The target is a DUF3052 family protein from a Planctomycetota bacterium, possibly a single domain of it.

Target sequence: MRVALLAAPKSFEATLGDLPSDVTVRTAARGSFDVVLLFCKDGKTFDARLPAAVRALASRGALWIAWPKRTSPLAKDLSGDIVRERGLTTGLVDVKVCAIDEDWSGLRFVRRKG

Starting binder sequence: QENRYKRGFILYKLFGTDSPEGREYASAYIAYRIAERLNLTPSQERAFFEFLNDAFNRGLSDDEILRRFRRFVRRFPGVDADEAFDIAEDYLR

Every structure and outcome here is a computed prediction, and none is a laboratory measurement.

The first variant makes the binder substitutions Asn3Gln and Lys13Arg, and the predicted effect is positive. Both sit in helix 1. Asn3 only grazes the target's Thr15, whereas Gln3, one carbon longer, forms a hydrogen bond to it. Arg13, like the lysine before it, holds a positive charge near the target's Lys96. The new hydrogen bond is a plausible source of the gain, though the two changes are not separated. This variant becomes the running best.

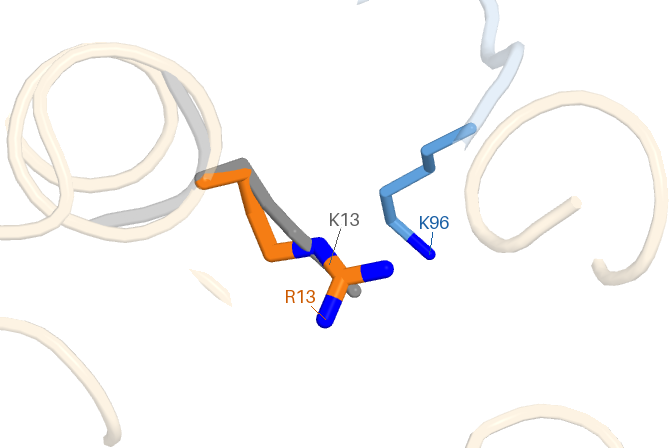
Lys13Arg near the target's Lys96, with the old side chain in gray, the new one in orange and target residues in blue. Here and below, any dashes link polar atoms that lie close in one sampled model; the text follows the consensus of the predictions, so the two can differ.

Glu36Leu in helix 2 and Asp62Tyr in helix 4 together have a strongly negative predicted effect. Leu36 removes a negative charge from beside the target's Glu102, which in principle should help. Tyr62, however, gives up the aspartate's salt bridge to the target's Lys96, and the backbone hydrogen bond from binder Leu92 to that lysine also disappears. Neither new side chain finds a stable partner, so losing the hold on Lys96 may be the main cost. The running best stays.

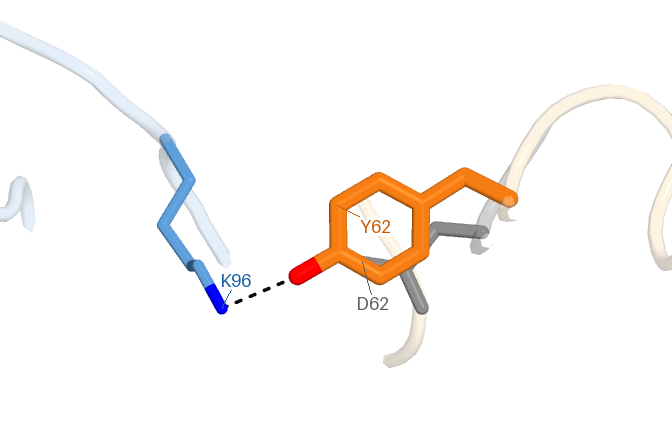
Asp62Tyr and the target's Lys96.

With Arg7Lys and Leu14Trp, both in helix 1, the predicted effect is negative. Lys7 keeps the arginine's hydrogen bonds to the backbone of the target's Leu16 and Asp18. Leu14 rests against the target's Trp64 and Ile100, and tryptophan extends this to Leu37, Ala66, Cys98 and Gly106. Yet binder Leu92 loses its backbone bond, and Arg33 its packing against the target's Glu102. The large ring may fill one site while disturbing others. Neither substitution is kept.

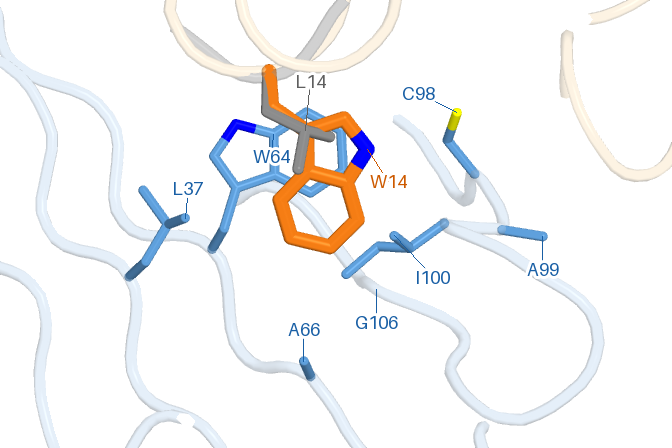
Leu14Trp among the target's Leu37, Trp64, Ala66, Cys98, Ala99, Ile100 and Gly106.

Next come Leu11Ala in helix 1 and Arg33His in helix 2, whose predicted effect is neutral. Alanine no longer reaches the target's Pro20, and histidine gives up the salt bridge to the target's Glu102. Meanwhile binder Glu36 is no longer close to that glutamate, and Phe15 gains contact with the target's Val35. The lost contacts may be minor, or these shifts may offset them. The running best is unchanged.

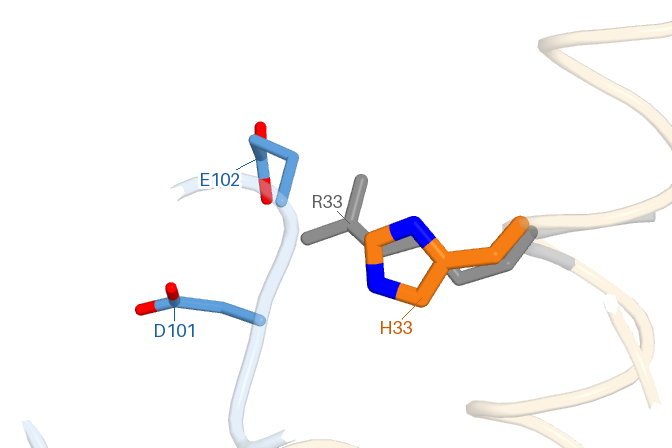
Arg33His beside the target's Asp101 and Glu102.

The predicted effect of Arg7His with Arg13Tyr is strongly negative. His7 still bonds to the backbone of the target's Leu16 and Asp18. Tyr13 replaces a like-charge pairing with a hydrogen bond to the target's Lys96, and lies against Lys96 and Cys98. Locally this looks favorable, but the binder's Gln3, Ile10 and Phe15 region rearranges its contacts, with Gln3 losing its hydrogen bond. Binder Leu92 loses its bond too, and Thr17 leaves the target's Met1. The helix may be seated less well, and the variant is dropped.

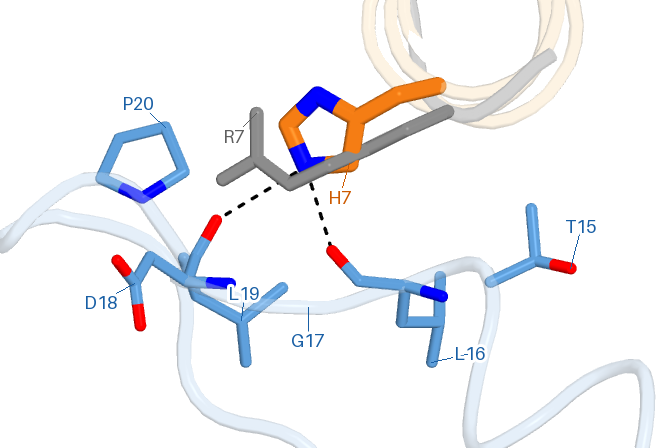
Arg7His beside the target's stretch from Thr15 to Pro20, including Leu16 and Asp18.

Asp90Ser in helix 5 and Arg93Leu at the binder's C-terminus give a negative predicted effect. Serine keeps the backbone hydrogen bond to the target's Ala99 but loses the salt bridge to Lys69. Residue 93 only brushes the target's Val97 and Cys98, before and after. The salt bridge is the visible loss, but the cost could equally come from removing the terminal arginine. Neither change is carried forward.

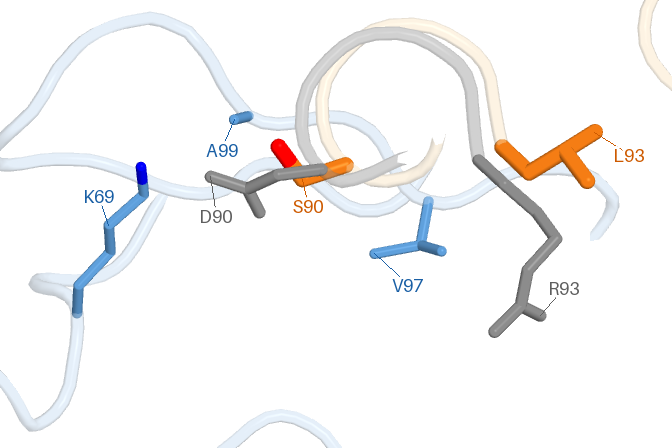
Asp90Ser and Arg93Leu with the target's Lys69, Val97 and Ala99.

Phe9Tyr adds a hydroxyl in helix 1 while Tyr91Phe removes one in helix 5, and the predicted effect is negative. Phe9 makes only slight contact, whereas Tyr9 bonds to the backbone of the target's Ala99 and packs against Ile100. Phe91 stays on Ala99 but loses the tyrosine's contact with the target's Asp101. Binder Tyr29 also loses its hydrogen bond to the Ile100 backbone. The new bond apparently fails to repay these losses, so the running best stands.

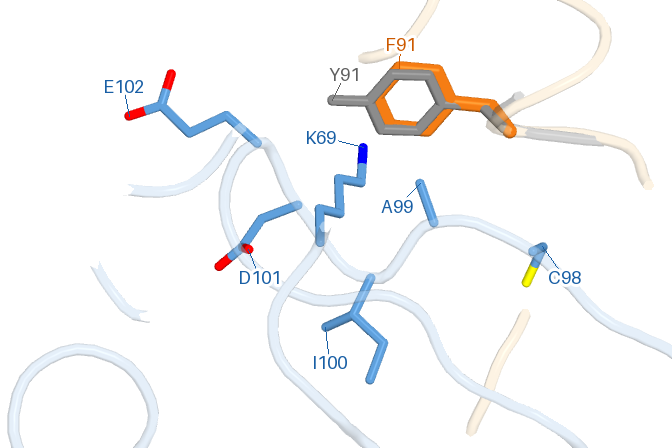
Tyr91Phe near the target's Lys69 and the stretch from Cys98 to Glu102.

For Leu14Val with Leu92Arg, in helices 1 and 5, the predicted effect is strongly negative. The shorter valine keeps its packing and backbone bond with the target's Trp64 but no longer reaches Ile100. Arg92 lacks the leucine's backbone bond to the target's Lys96, and binder Tyr29 again loses its bond. Read alongside the tryptophan variant, this suggests that leucine is a suitable size at position 14, although each test includes a second change. The pair is discarded.

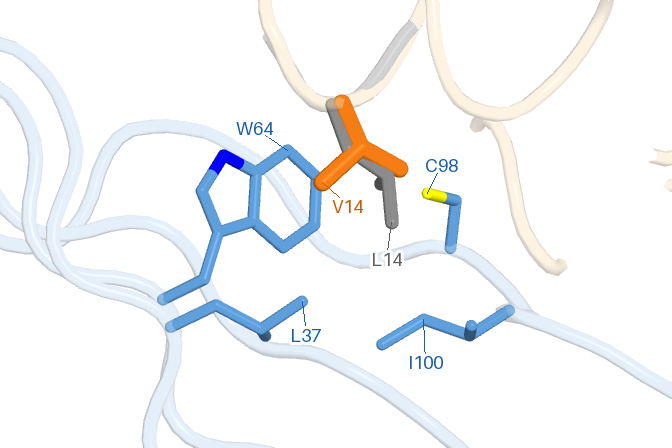
Leu14Val among the target's Leu37, Trp64, Cys98 and Ile100.

Combining Phe9Gln with Arg33Tyr has a strongly negative predicted effect. The complex cannot be modelled with confidence, so no new contacts can be read. In the running best, Phe9 lightly touches the target's Ala99 and Ile100, and Arg33 pairs with Glu102. Since the His33 variant loses that salt bridge without net harm, the bulk of tyrosine or the loss of the Phe9 ring is a likelier cause. Both substitutions are set aside.

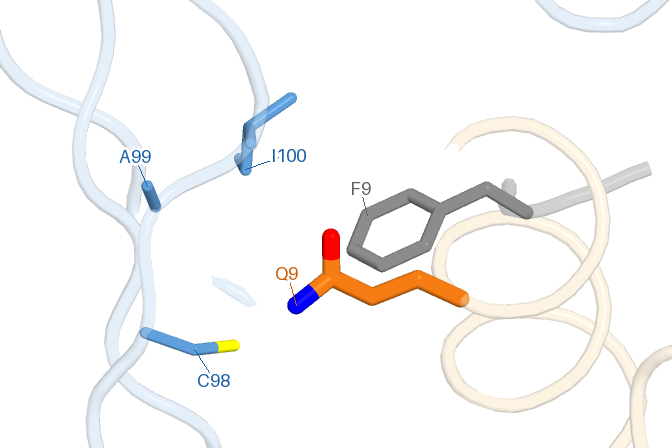
Phe9Gln near the target's Cys98, Ala99 and Ile100.

Arg13Lys and Tyr91Glu are paired next, and their predicted effect is strongly negative. Here too the binder's placement is uncertain. Lys13 merely restores the starting residue near the target's Lys96, so suspicion falls on Glu91. It replaces a ring lying against the target's Ala99 and Asp101 with a carboxylate that the aspartate would be expected to repel. The running best remains.

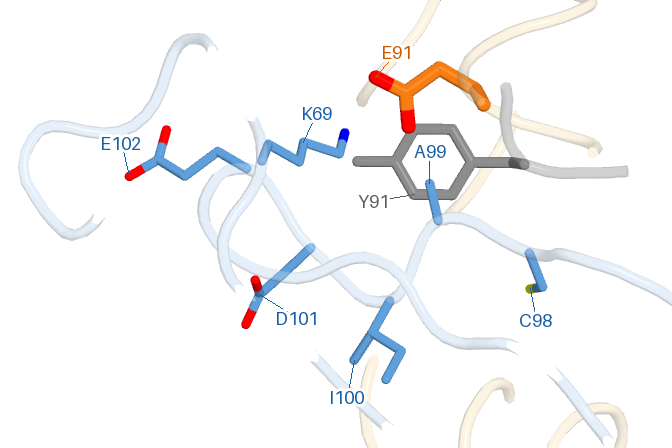
Tyr91Glu with the target's Lys69, Ala99, Asp101 and neighboring residues.

Thr17Leu, in the loop after helix 1, and Asp90Arg have a neutral predicted effect. Leucine packs against the target's Met1, as threonine does. Arg90 turns the salt bridge with the target's Lys69 into a like-charge pairing, while the backbone bond to Ala99 survives. Either a more hydrophobic residue 17 compensates, or the salt bridge matters less than the Ser90 variant might suggest. Neither is adopted.

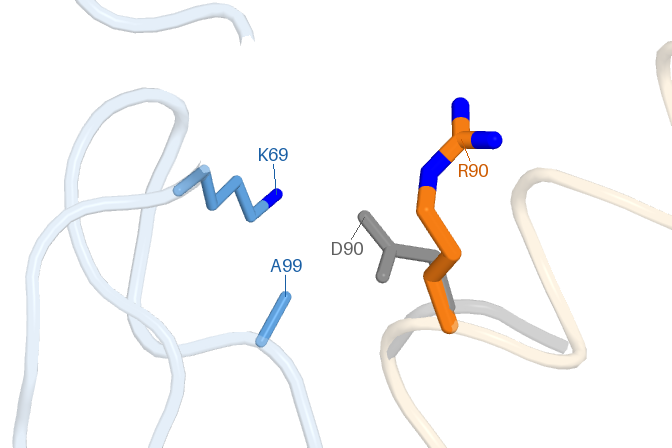
Asp90Arg with the target's Lys69 and Ala99.

Two helix 2 substitutions, Tyr29Arg and Glu36Tyr, produce a strongly negative predicted effect. No reliable binding arrangement emerges. Tyr29 normally bonds to the backbone of the target's Ile100, and a flexible, charged arginine may be a poor replacement for its ring. Tyr36 removes a like charge near the target's Glu102 but adds bulk. The blame cannot be divided, and the running best is retained.

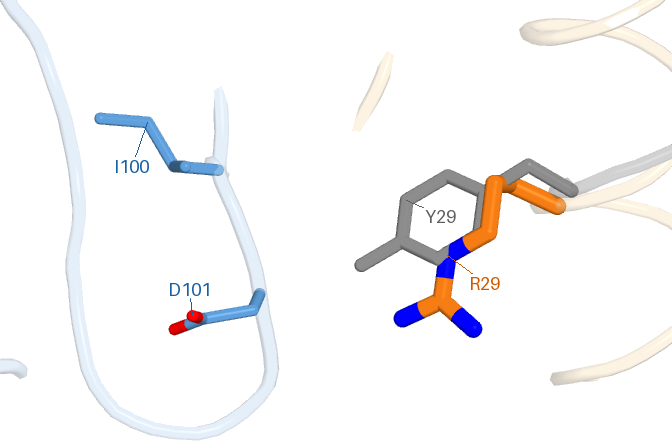
Tyr29Arg near the target's Ile100 and Asp101, with the variant laid onto the earlier design's pose.

When Lys6Leu in helix 1 accompanies Tyr29His, the predicted effect is neutral. Leu6 loses the salt bridge to the target's Asp101, but stays against Thr15 and gains Ile100. His29 preserves the hydrogen bond to the Ile100 backbone, suggesting that another ring with a hydrogen-bond donor can serve here. Binder Gln3 loses its bond to Thr15 without a net penalty, so that bond does not appear essential. The running best does not change.

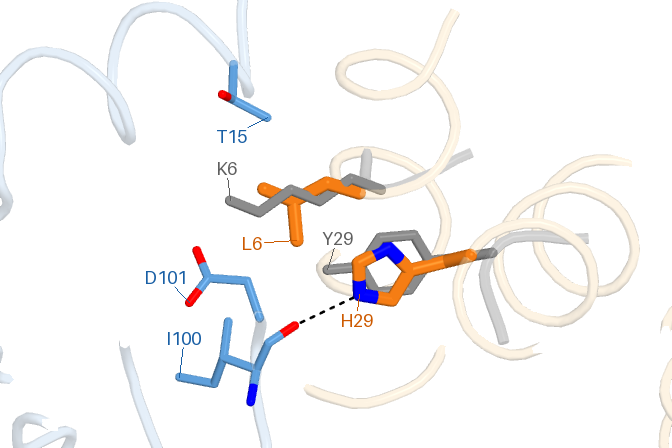
Lys6Leu and Tyr29His with the target's Thr15, Ile100 and Asp101.

The predicted effect is strongly negative for Arg7Gln with Tyr91Phe. Gln7 keeps the bonds to the backbone of the target's Leu16 and Asp18 but no longer packs against Leu16. Phe91 again loses the target's Asp101, and binder Leu92 loses its backbone bond. Lysine, histidine and glutamine all reproduce the hydrogen bonds of Arg7, yet all appear in poorer variants. Arginine's combination of reach and charge may matter, though it is never changed alone. This variant is not kept.

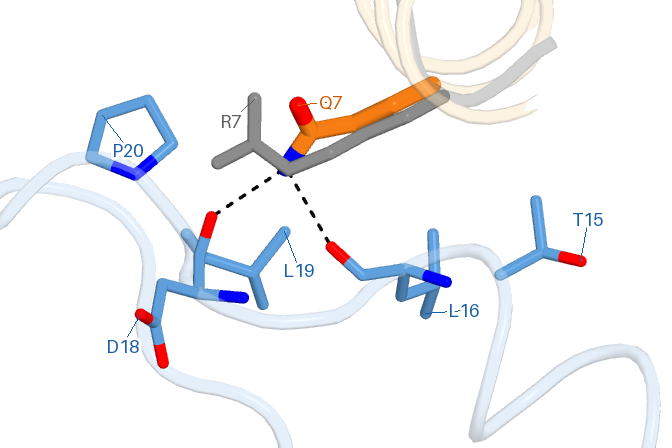
Arg7Gln with the target's Thr15, Leu16, Asp18, Leu19 and Pro20.

Asp62Ser together with Leu92Phe has a strongly negative predicted effect. Serine loses the salt bridge to the target's Lys96, and Phe92 loses the backbone bond to it, only skimming Val97 and Cys98. Binder Tyr91 also slips off the target's Asp101. Both small and large replacements of Asp62 now coincide with steep declines, which points to its charge, although the bond from residue 92 vanishes both times too. The running best holds.

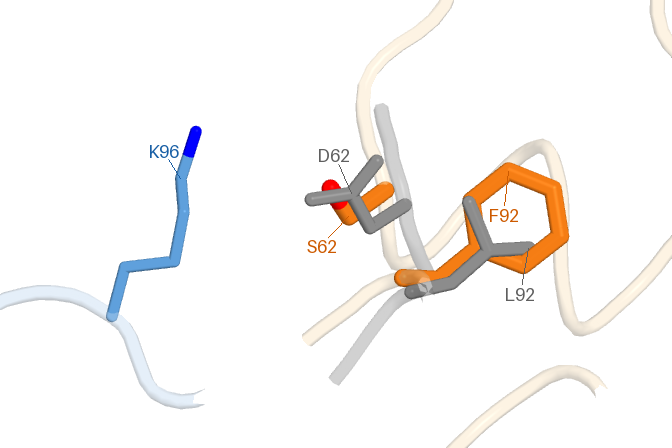
Leu92Phe and Asp62Ser with the target's Lys96.

Tyr5Trp in helix 1 and Glu24Tyr in helix 2 leave the design about where it was, with a neutral predicted effect. Neither position makes lasting contact with the target, before or after, which probably explains why larger aromatic side chains are tolerated but add nothing. They are not carried forward.

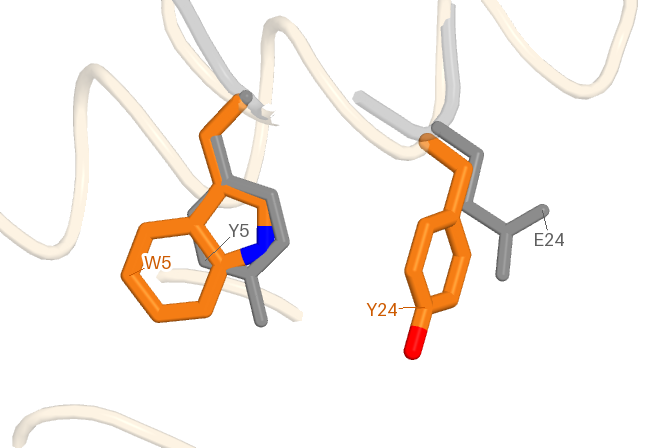
Tyr5Trp and Glu24Tyr, with no target residue close enough to be drawn.

With Thr17Ile in the loop and Tyr32His in helix 2, the predicted effect is positive. Isoleucine keeps threonine's branched shape and its contact with the target's Met1, and being nonpolar it may suit methionine better. Residue 32 has no steady partner in either form, and binder Leu11 loses contact with the target's Pro20. The contacts do not clearly explain the gain, so neither substitution can take sole credit. This variant becomes the running best.

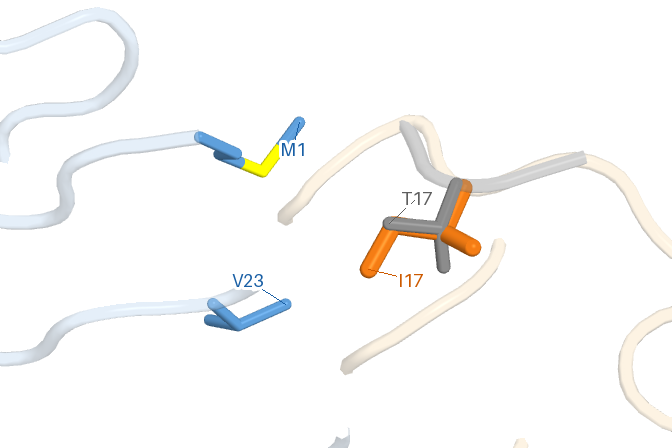
Thr17Ile with the target's Met1 and Val23.

The best design overall carries Asn3Gln, Lys13Arg, Thr17Ile and Tyr32His. Its interface is modelled with confidence, and its predicted improvement over the start is large.

Final binder sequence: QEQRYKRGFILYRLFGIDSPEGREYASAYIAHRIAERLNLTPSQERAFFEFLNDAFNRGLSDDEILRRFRRFVRRFPGVDADEAFDIAEDYLR

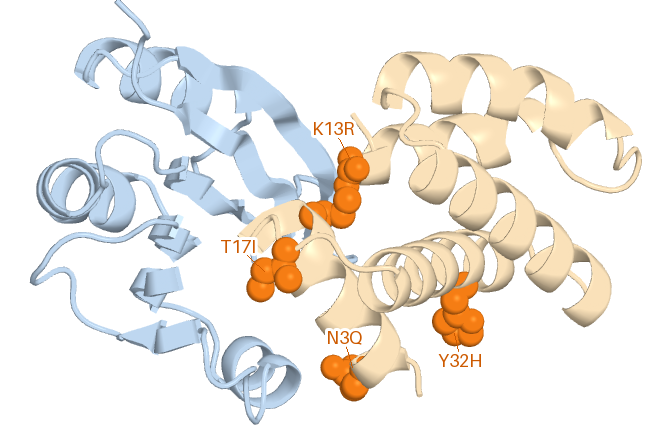
The final complex, with the target in pale blue, the binder in pale orange and side chains that differ from the start as orange spheres.

For this target, the predictions favor a hydrophobic face on binder helix 1. Ile10 meets the target's Phe12 and Leu16, Phe15 meets Val3 and Leu16, and a medium-sized Leu14 fits against Leu37, Trp64 and Ile100. Just beyond the helix, Ile17 rests on the target's Met1.

Around this face, the predictions favor binder Arg7 against the target's Leu16 and Asp18 backbone, an acidic residue 62 facing Lys96, and tyrosine at 91 over Ala99 and Asp101. They also favor a hydrogen-bonding ring at 29 for the target's Ile100 backbone, and keeping Gln3, Arg13, His32 and Leu92. The salt bridges from binder positions 6, 33 and 90 appear more negotiable.

Since every substitution is tested in a pair, the cautions are inferences. The predictions argue against resizing Leu14, replacing Arg7 or Phe9, removing the charge at 62, and putting phenylalanine or an acid at 91. They also warn against trusting extra local contacts when others are lost elsewhere in the interface.